# Replacements in a minibinder against a Microcella alkalica ATPase

The target was an ATPase from Microcella alkalica, possibly a single domain of it.

Target sequence: MKTPDQIITELDAIRIQIARNATEVRELELRAVTEAESFATEYANAYKRASGSIEERKQQATLDTARFKAAKERGRDLEAQQSNLQTQARLLDIHLRSIEFRMRGGH

Starting 88-residue minibinder: MDKERIKEIISEYIDTGDFEGFKRDMVEVFRAEFGPGYDKEEEAFIDALEFVKYYAELLIKAGEFSKEEKIERLLNVLVEVLEILKND

The site was largely helical, running from target R26 to K72, with small and aromatic side chains (A36, F39, A40, Y43, Y47) amid charged ones. All structures and effects came from computational prediction, and none was confirmed by experiment.

Each variant was built on and compared with the reference, the best design up to that point. Replacements always refer to the binder.

## F51→V, L58→V, E64→F

In helix 3, F51 lay against target F39, A40, Y43, T65 and F68, and L58 against target A32 and V33. Loop residue E64 paired with target R26. The variant was a much poorer predicted binder, with no reliable placement. Shrinking both hydrophobic residues may have removed needed packing.

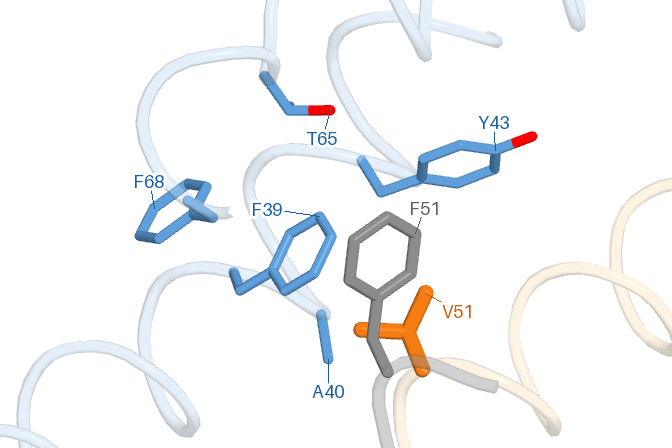
F51→V near target F39, Y43 and F68, with the old side chain gray, the new one orange and target residues blue. In every panel, a dashed line is a polar contact in that particular model; the text goes by what most predictions agree on, which may be fewer bonds.

## A44→D, E64→Q, V77→L

Binder A44 touched target Y47, E64 reached target R26 and L30, and V77 in helix 4 met target E37. Together the replacements were predicted to destabilize the complex severely. The binding mode became uncertain; a carboxylate pressed against Y47 was one possible cause.

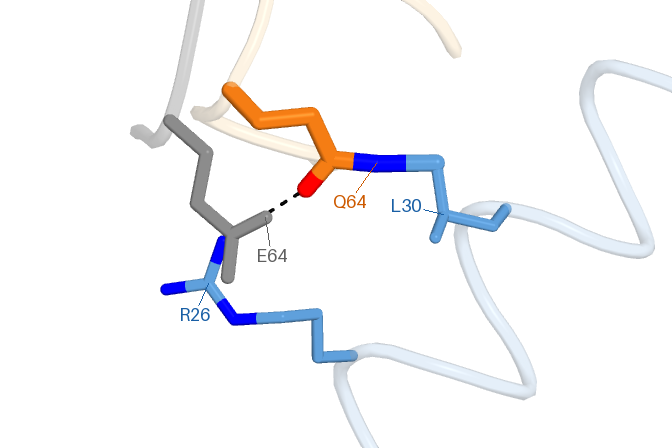
E64→Q beside target R26 and L30.

## F51→Y, K61→R, E64→L

F51 occupied the aromatic patch around target F39, while K61 and E64 formed salt bridges to target E79 and R26. In silico, performance was essentially unchanged. Y51 kept the packing and added a hydrogen bond to target T65, R61 kept its bridge, and L64 lost contact. The R26 bridge therefore seemed dispensable.

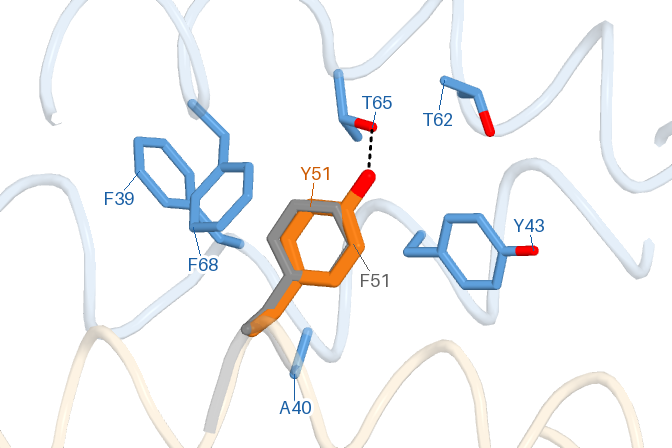
F51→Y among target F39, Y43, T65 and F68.

## D47→F, Y55→S, L58→Y

D47 hydrogen-bonded to target Y43 and paired with target K58, Y55 covered target V33, A36 and E37, and L58 met target A32 and V33. This variant underperformed badly in silico. F47 kept its neighbours without the polar bonds, and S55 hardly reached the surface. Wider contacts from Y58, including target E29 and K72, apparently could not compensate.

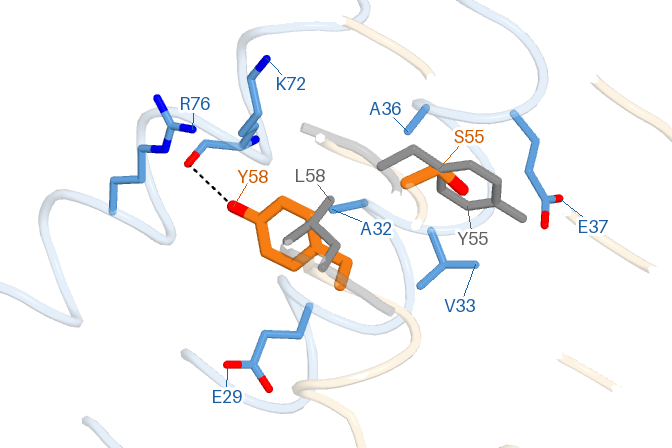
L58→Y and Y55→S near target A32, V33, A36 and E37.

## K61→L, V77→P, L85→K

K61 had bridged to target E79, and in helix 4, V77 and L85 had touched target E37 and A44. Predicted binding fell sharply, and no dependable arrangement emerged. Proline may have disrupted the helix, and lysine was an unlikely partner for alanine.

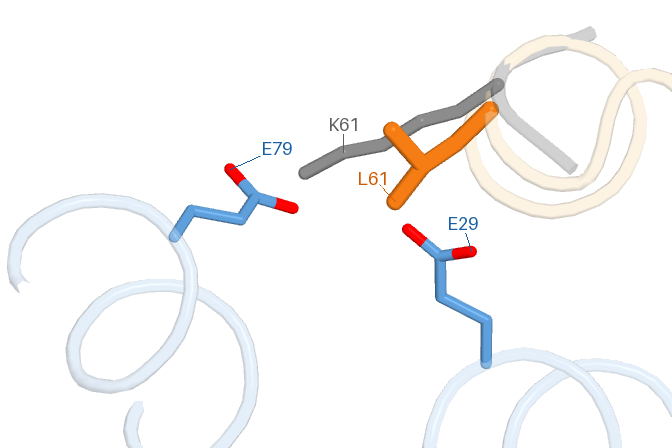
K61→L near target E29 and E79, overlaid on the earlier design's pose.

## D47→V, F51→L, L85→E, N87→K

D47 engaged target Y43 and K58, F51 the aromatic patch, and L85 target A44; N87 only grazed target K48. Strong destabilization of the complex was predicted. The binder could not be placed with confidence, plausibly because polar bonds, a ring and a hydrophobic contact were removed together.

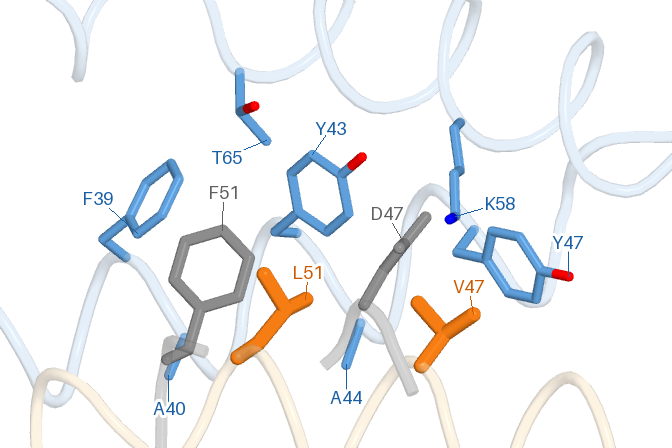
F51→L and D47→V near target F39, Y43 and K58.

## Y55→R, L58→Y, F65→M, L85→F

Y55, L58 and loop residue F65 surrounded target V33, while L85 rested on target A44. The result was a far poorer predicted binder. Its position remained unresolved, though disturbed packing around V33 was a reasonable suspect.

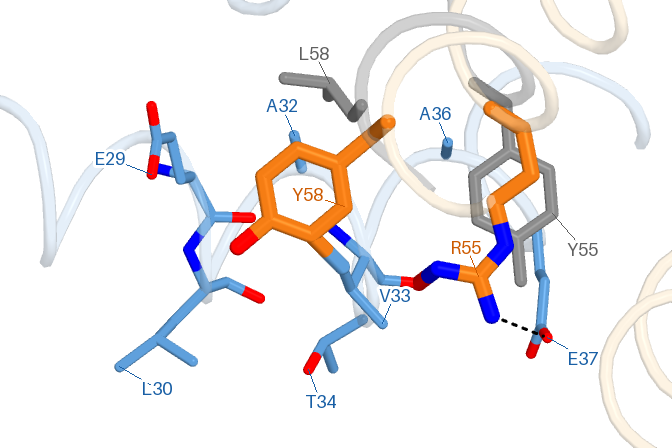
Y55→R and L58→Y around target A32, V33 and A36.

## K40→F, L59→M, E64→V, V77→Q

K40 touched target I54 and made a backbone hydrogen bond with target Y47. L59 brushed target V33, E64 paired with target R26, and V77 met target E37. The set was predicted to stabilize the complex, and all of it entered the new reference.

F40 preserved the lysine's contacts, while M59 and V64 touched only lightly. Q77 hydrogen-bonded to the backbone of target A36 and E37 and lay against target A40, and binder A62 gained a backbone hydrogen bond with target R26. The glutamine's amide may have helped, but its effect was not isolated.

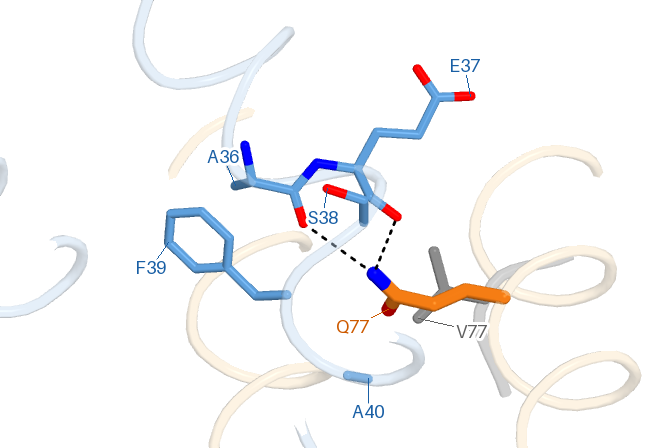
V77→Q beside target A36, E37 and A40.

## F40→Y, E41→R, E43→L

F40 contacted target Y47 and I54, E41 skimmed target Y47 and K48, and E43 touched target I54 and paired with target K58. The variant matched the reference in silico. Y40 retained only I54, R41 had no lasting contact, and L43 lost the bridge. New contacts, including binder D88 pairing with target R57, may have offset the losses.

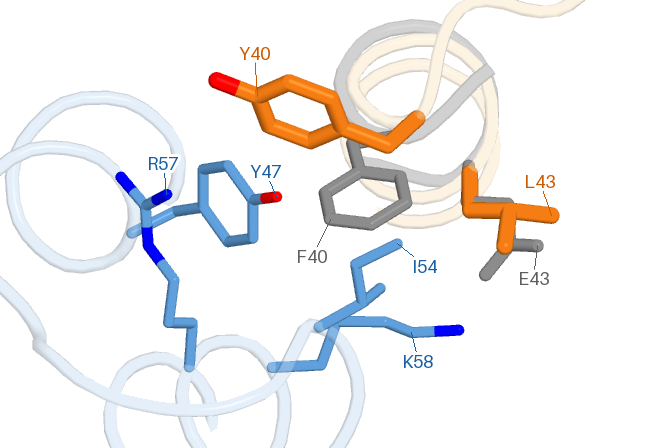
F40→Y and E43→L near target Y47, I54 and K58.

## Q77→Y, I84→S, D88→H

Q77 bonded to the target backbone, I84 covered target T41, A44 and N45, and terminal D88 paired with target K48. The variant fell far below the reference as a predicted binder. No trustworthy complex emerged, perhaps because helix 4 had lost support at separate points.

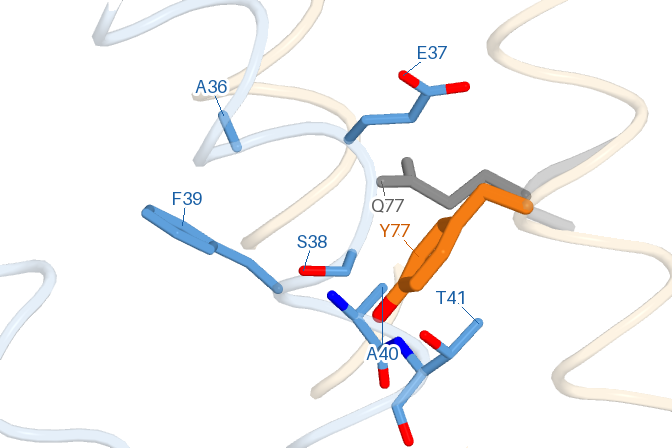
Q77→Y near target A36, E37 and A40, superimposed on the earlier design's pose.

## A44→V, D47→S, F65→L

Binder A44 touched target Y47, D47 bonded to target Y43 and K58, and F65 met target V33. These replacements were predicted to destabilize the complex. V44 added contact with target Y43, but S47 lost the polar bonds, L65 disengaged, and binder R73 lost its bridge to target E37. The losses probably outweighed the added packing.

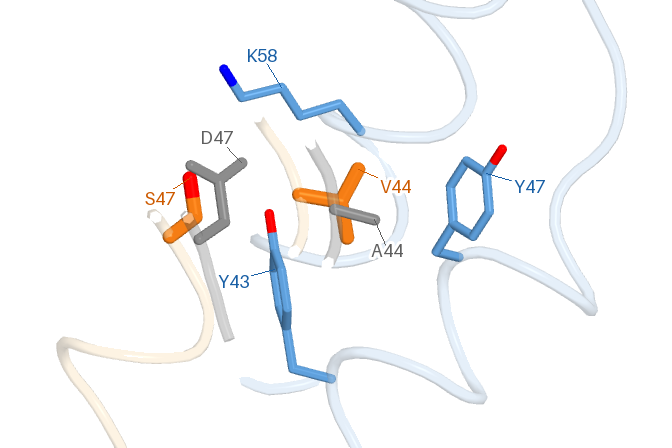
D47→S and A44→V near target Y43, Y47 and K58.

## A48→V, L85→V, N87→G

A48 lightly touched target A40 and Y43, L85 rested on target A44 and K48, and N87 grazed the same lysine. The variant underperformed in silico. V48 packed more fully, but V85 no longer reached target A44, and binder Y54 left target F39. Added bulk at 48 may have shifted helix 3, or valine was too short at 85.

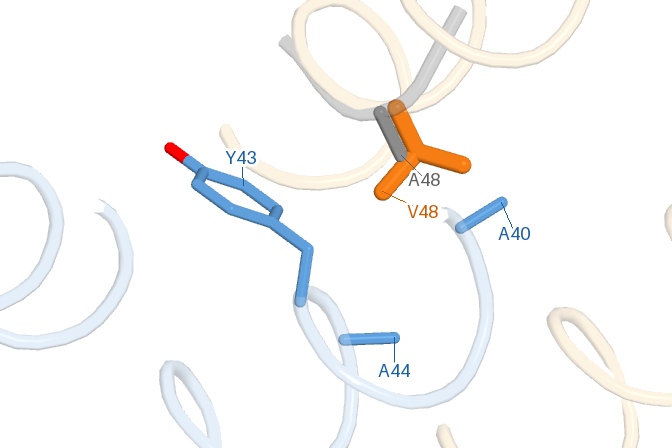
A48→V against target A40, Y43 and A44.

## E43→D, K61→R, A62→S, I84→E

E43 and K61 paired with target K58 and E79, A62 bonded to target R26, and I84 covered target T41, A44 and N45. A poorer predicted binder resulted. D43 switched to target Y47, R61 added a bridge to target E29, and S62 lost contact. E84 hydrogen-bonded to target N45 and K48 but left target A44, suggesting that new polar bonds did not repay the lost contacts.

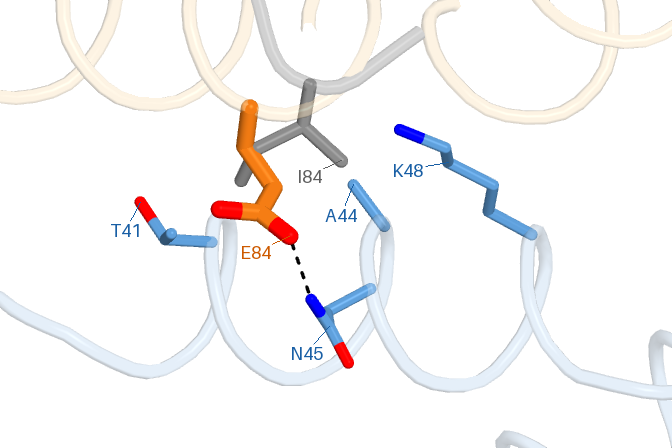
I84→E near target T41, A44, N45 and K48.

## D39→S, E41→Q, F51→H

D39 had no persistent target contact, E41 skimmed target Y47 and K48, and F51 filled the aromatic patch. This variant outperformed the reference in silico and replaced it. S39 and Q41 stayed clear of the target. H51 kept target F39, A40 and Y43 but released T65 and F68, while binder A62 gained target E29. The contacts did not clearly explain the gain, although a smaller ring evidently fitted.

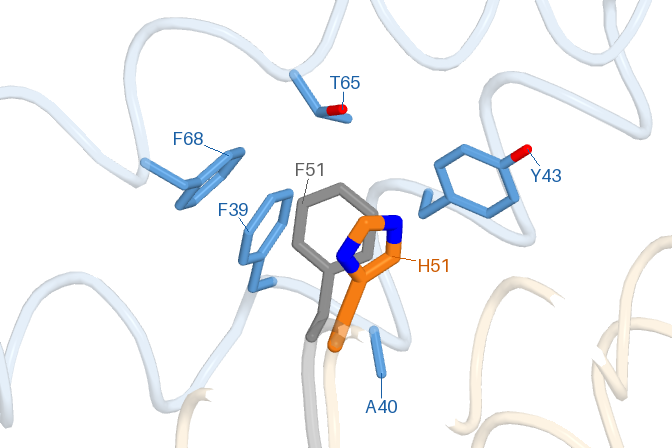
F51→H among target F39, A40, Y43, T65 and F68.

## F40→L, Y55→R, K61→R

F40 now touched target Y47, I54 and R57, Y55 covered target V33, A36 and E37, and K61 sat near the like-charged target K72. The complex was predicted to be less stable. R61 paired with target E79, but L40 lost target R57, and R55 traded packing on target V33 for a bond to its backbone. Binder R73 also lost its bridge. The flat rings may have suited these surfaces better.

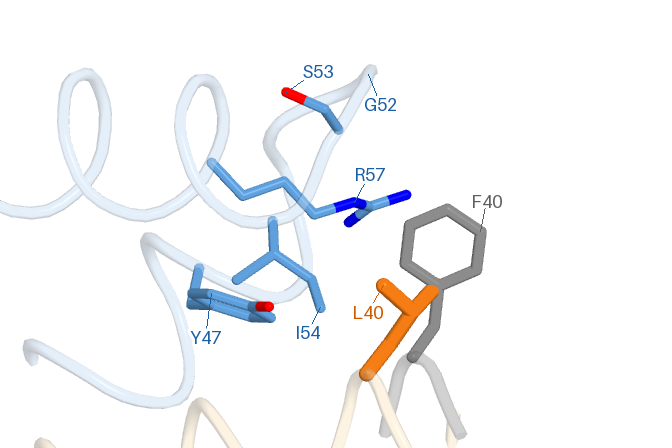
F40→L near target Y47, I54 and R57.

## Y54→E, L58→Y, K61→R

Y54 lay against target A36, F39, K69 and K72, L58 touched target A32 and K72, and K61 was near that lysine too. In silico, the variant underperformed by a wide margin. E54 and R61 made only glancing contacts, while Y58 covered target A32, V33 and A36. Loss of the ring at 54 was a likely cause, though every variant carrying Y58 had also fared badly.

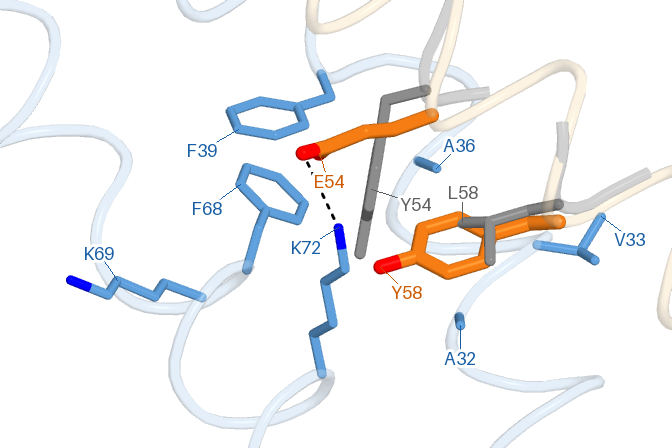
L58→Y and Y54→E near target A32, A36, F39 and K72.

## E43→R, A44→L, K61→H

E43 paired with target K58, binder A44 touched target Y47, and K61 remained near target K72. Predicted stability stayed about level. R43 brought a like charge close to target K58, and binder D47 lost target Y43. However, L44 added target A44 and H61 hydrogen-bonded to target E29, so the effects may have cancelled.

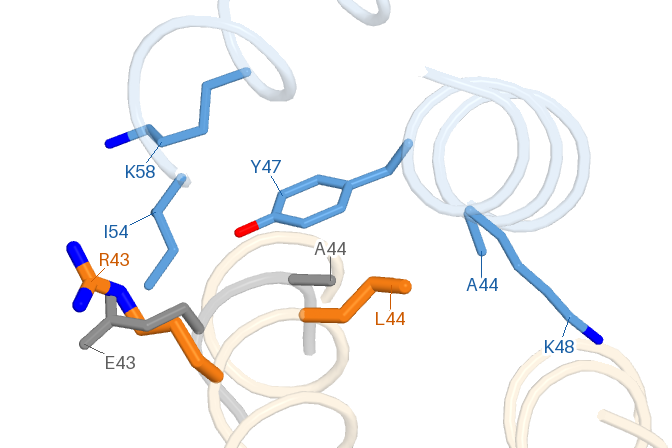
E43→R and A44→L near target A44, Y47, I54 and K58.

## M26→Q, Q41→E, K53→R

M26 in helix 2, and Q41 and K53 in helix 3, had no sustained target contact. The variant was a better predicted binder and became the reference. The new residues also stayed off the target, while binder L85 gained target K48 and V81 lost target T41. Any benefit was presumably indirect, as the contacts offered no clear explanation.

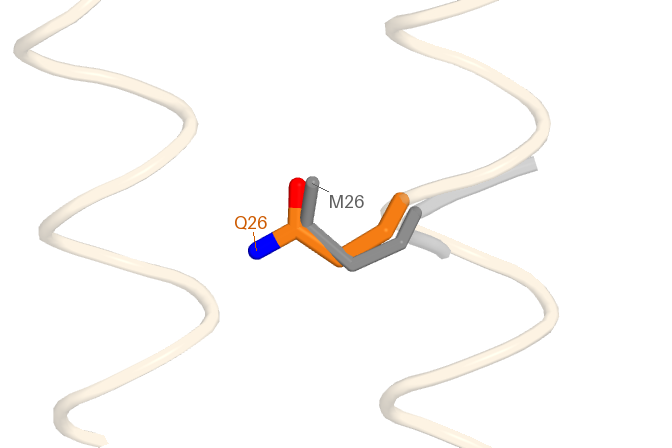
M26→Q, with no target residue near enough to be drawn.

## The resulting design

That last variant was the best overall, a far better predicted binder than the start, with a confidently modelled interface. It carried M26→Q, D39→S, K40→F, F51→H, K53→R, L59→M, E64→V and V77→Q; position 41 had returned to glutamate.

Final sequence: MDKERIKEIISEYIDTGDFEGFKRDQVEVFRAEFGPGYSFEEEAFIDALEHVRYYAELMIKAGVFSKEEKIERLLNQLVEVLEILKND

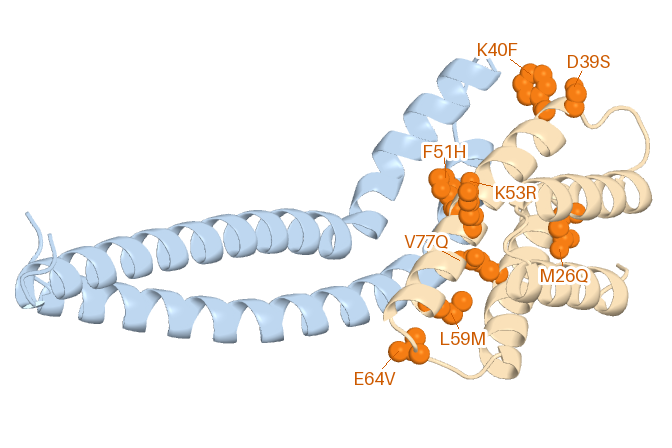
The final complex, with the target pale blue, the binder pale orange and side chains differing from the start as orange spheres.

## What the predictions favored

Helices 3 and 4 carried the interface. Because replacements always came in groups, preferences at single positions remained inferences.

On helix 3, the predictions favored a ring at 51 (H, F or Y) against target F39, A40 and Y43, tyrosines at 54 and 55 around target A36, and leucine at 58 against target A32. They also favored an aromatic residue at 40 beside target I54, and aspartate at 47 facing target Y43 and K58. On helix 4, they favored glutamine at 77 for bonds to the target backbone, with hydrophobic V81, I84 and L85 around target A44. The salt bridges from binder positions 43, 61 and 64 appeared negotiable.

The replacements to avoid, judging by the poorer predicted binders, were aliphatic residues at 51, loss of either tyrosine, tyrosine at 58, proline at 77, and charged or smaller side chains at 84 and 85.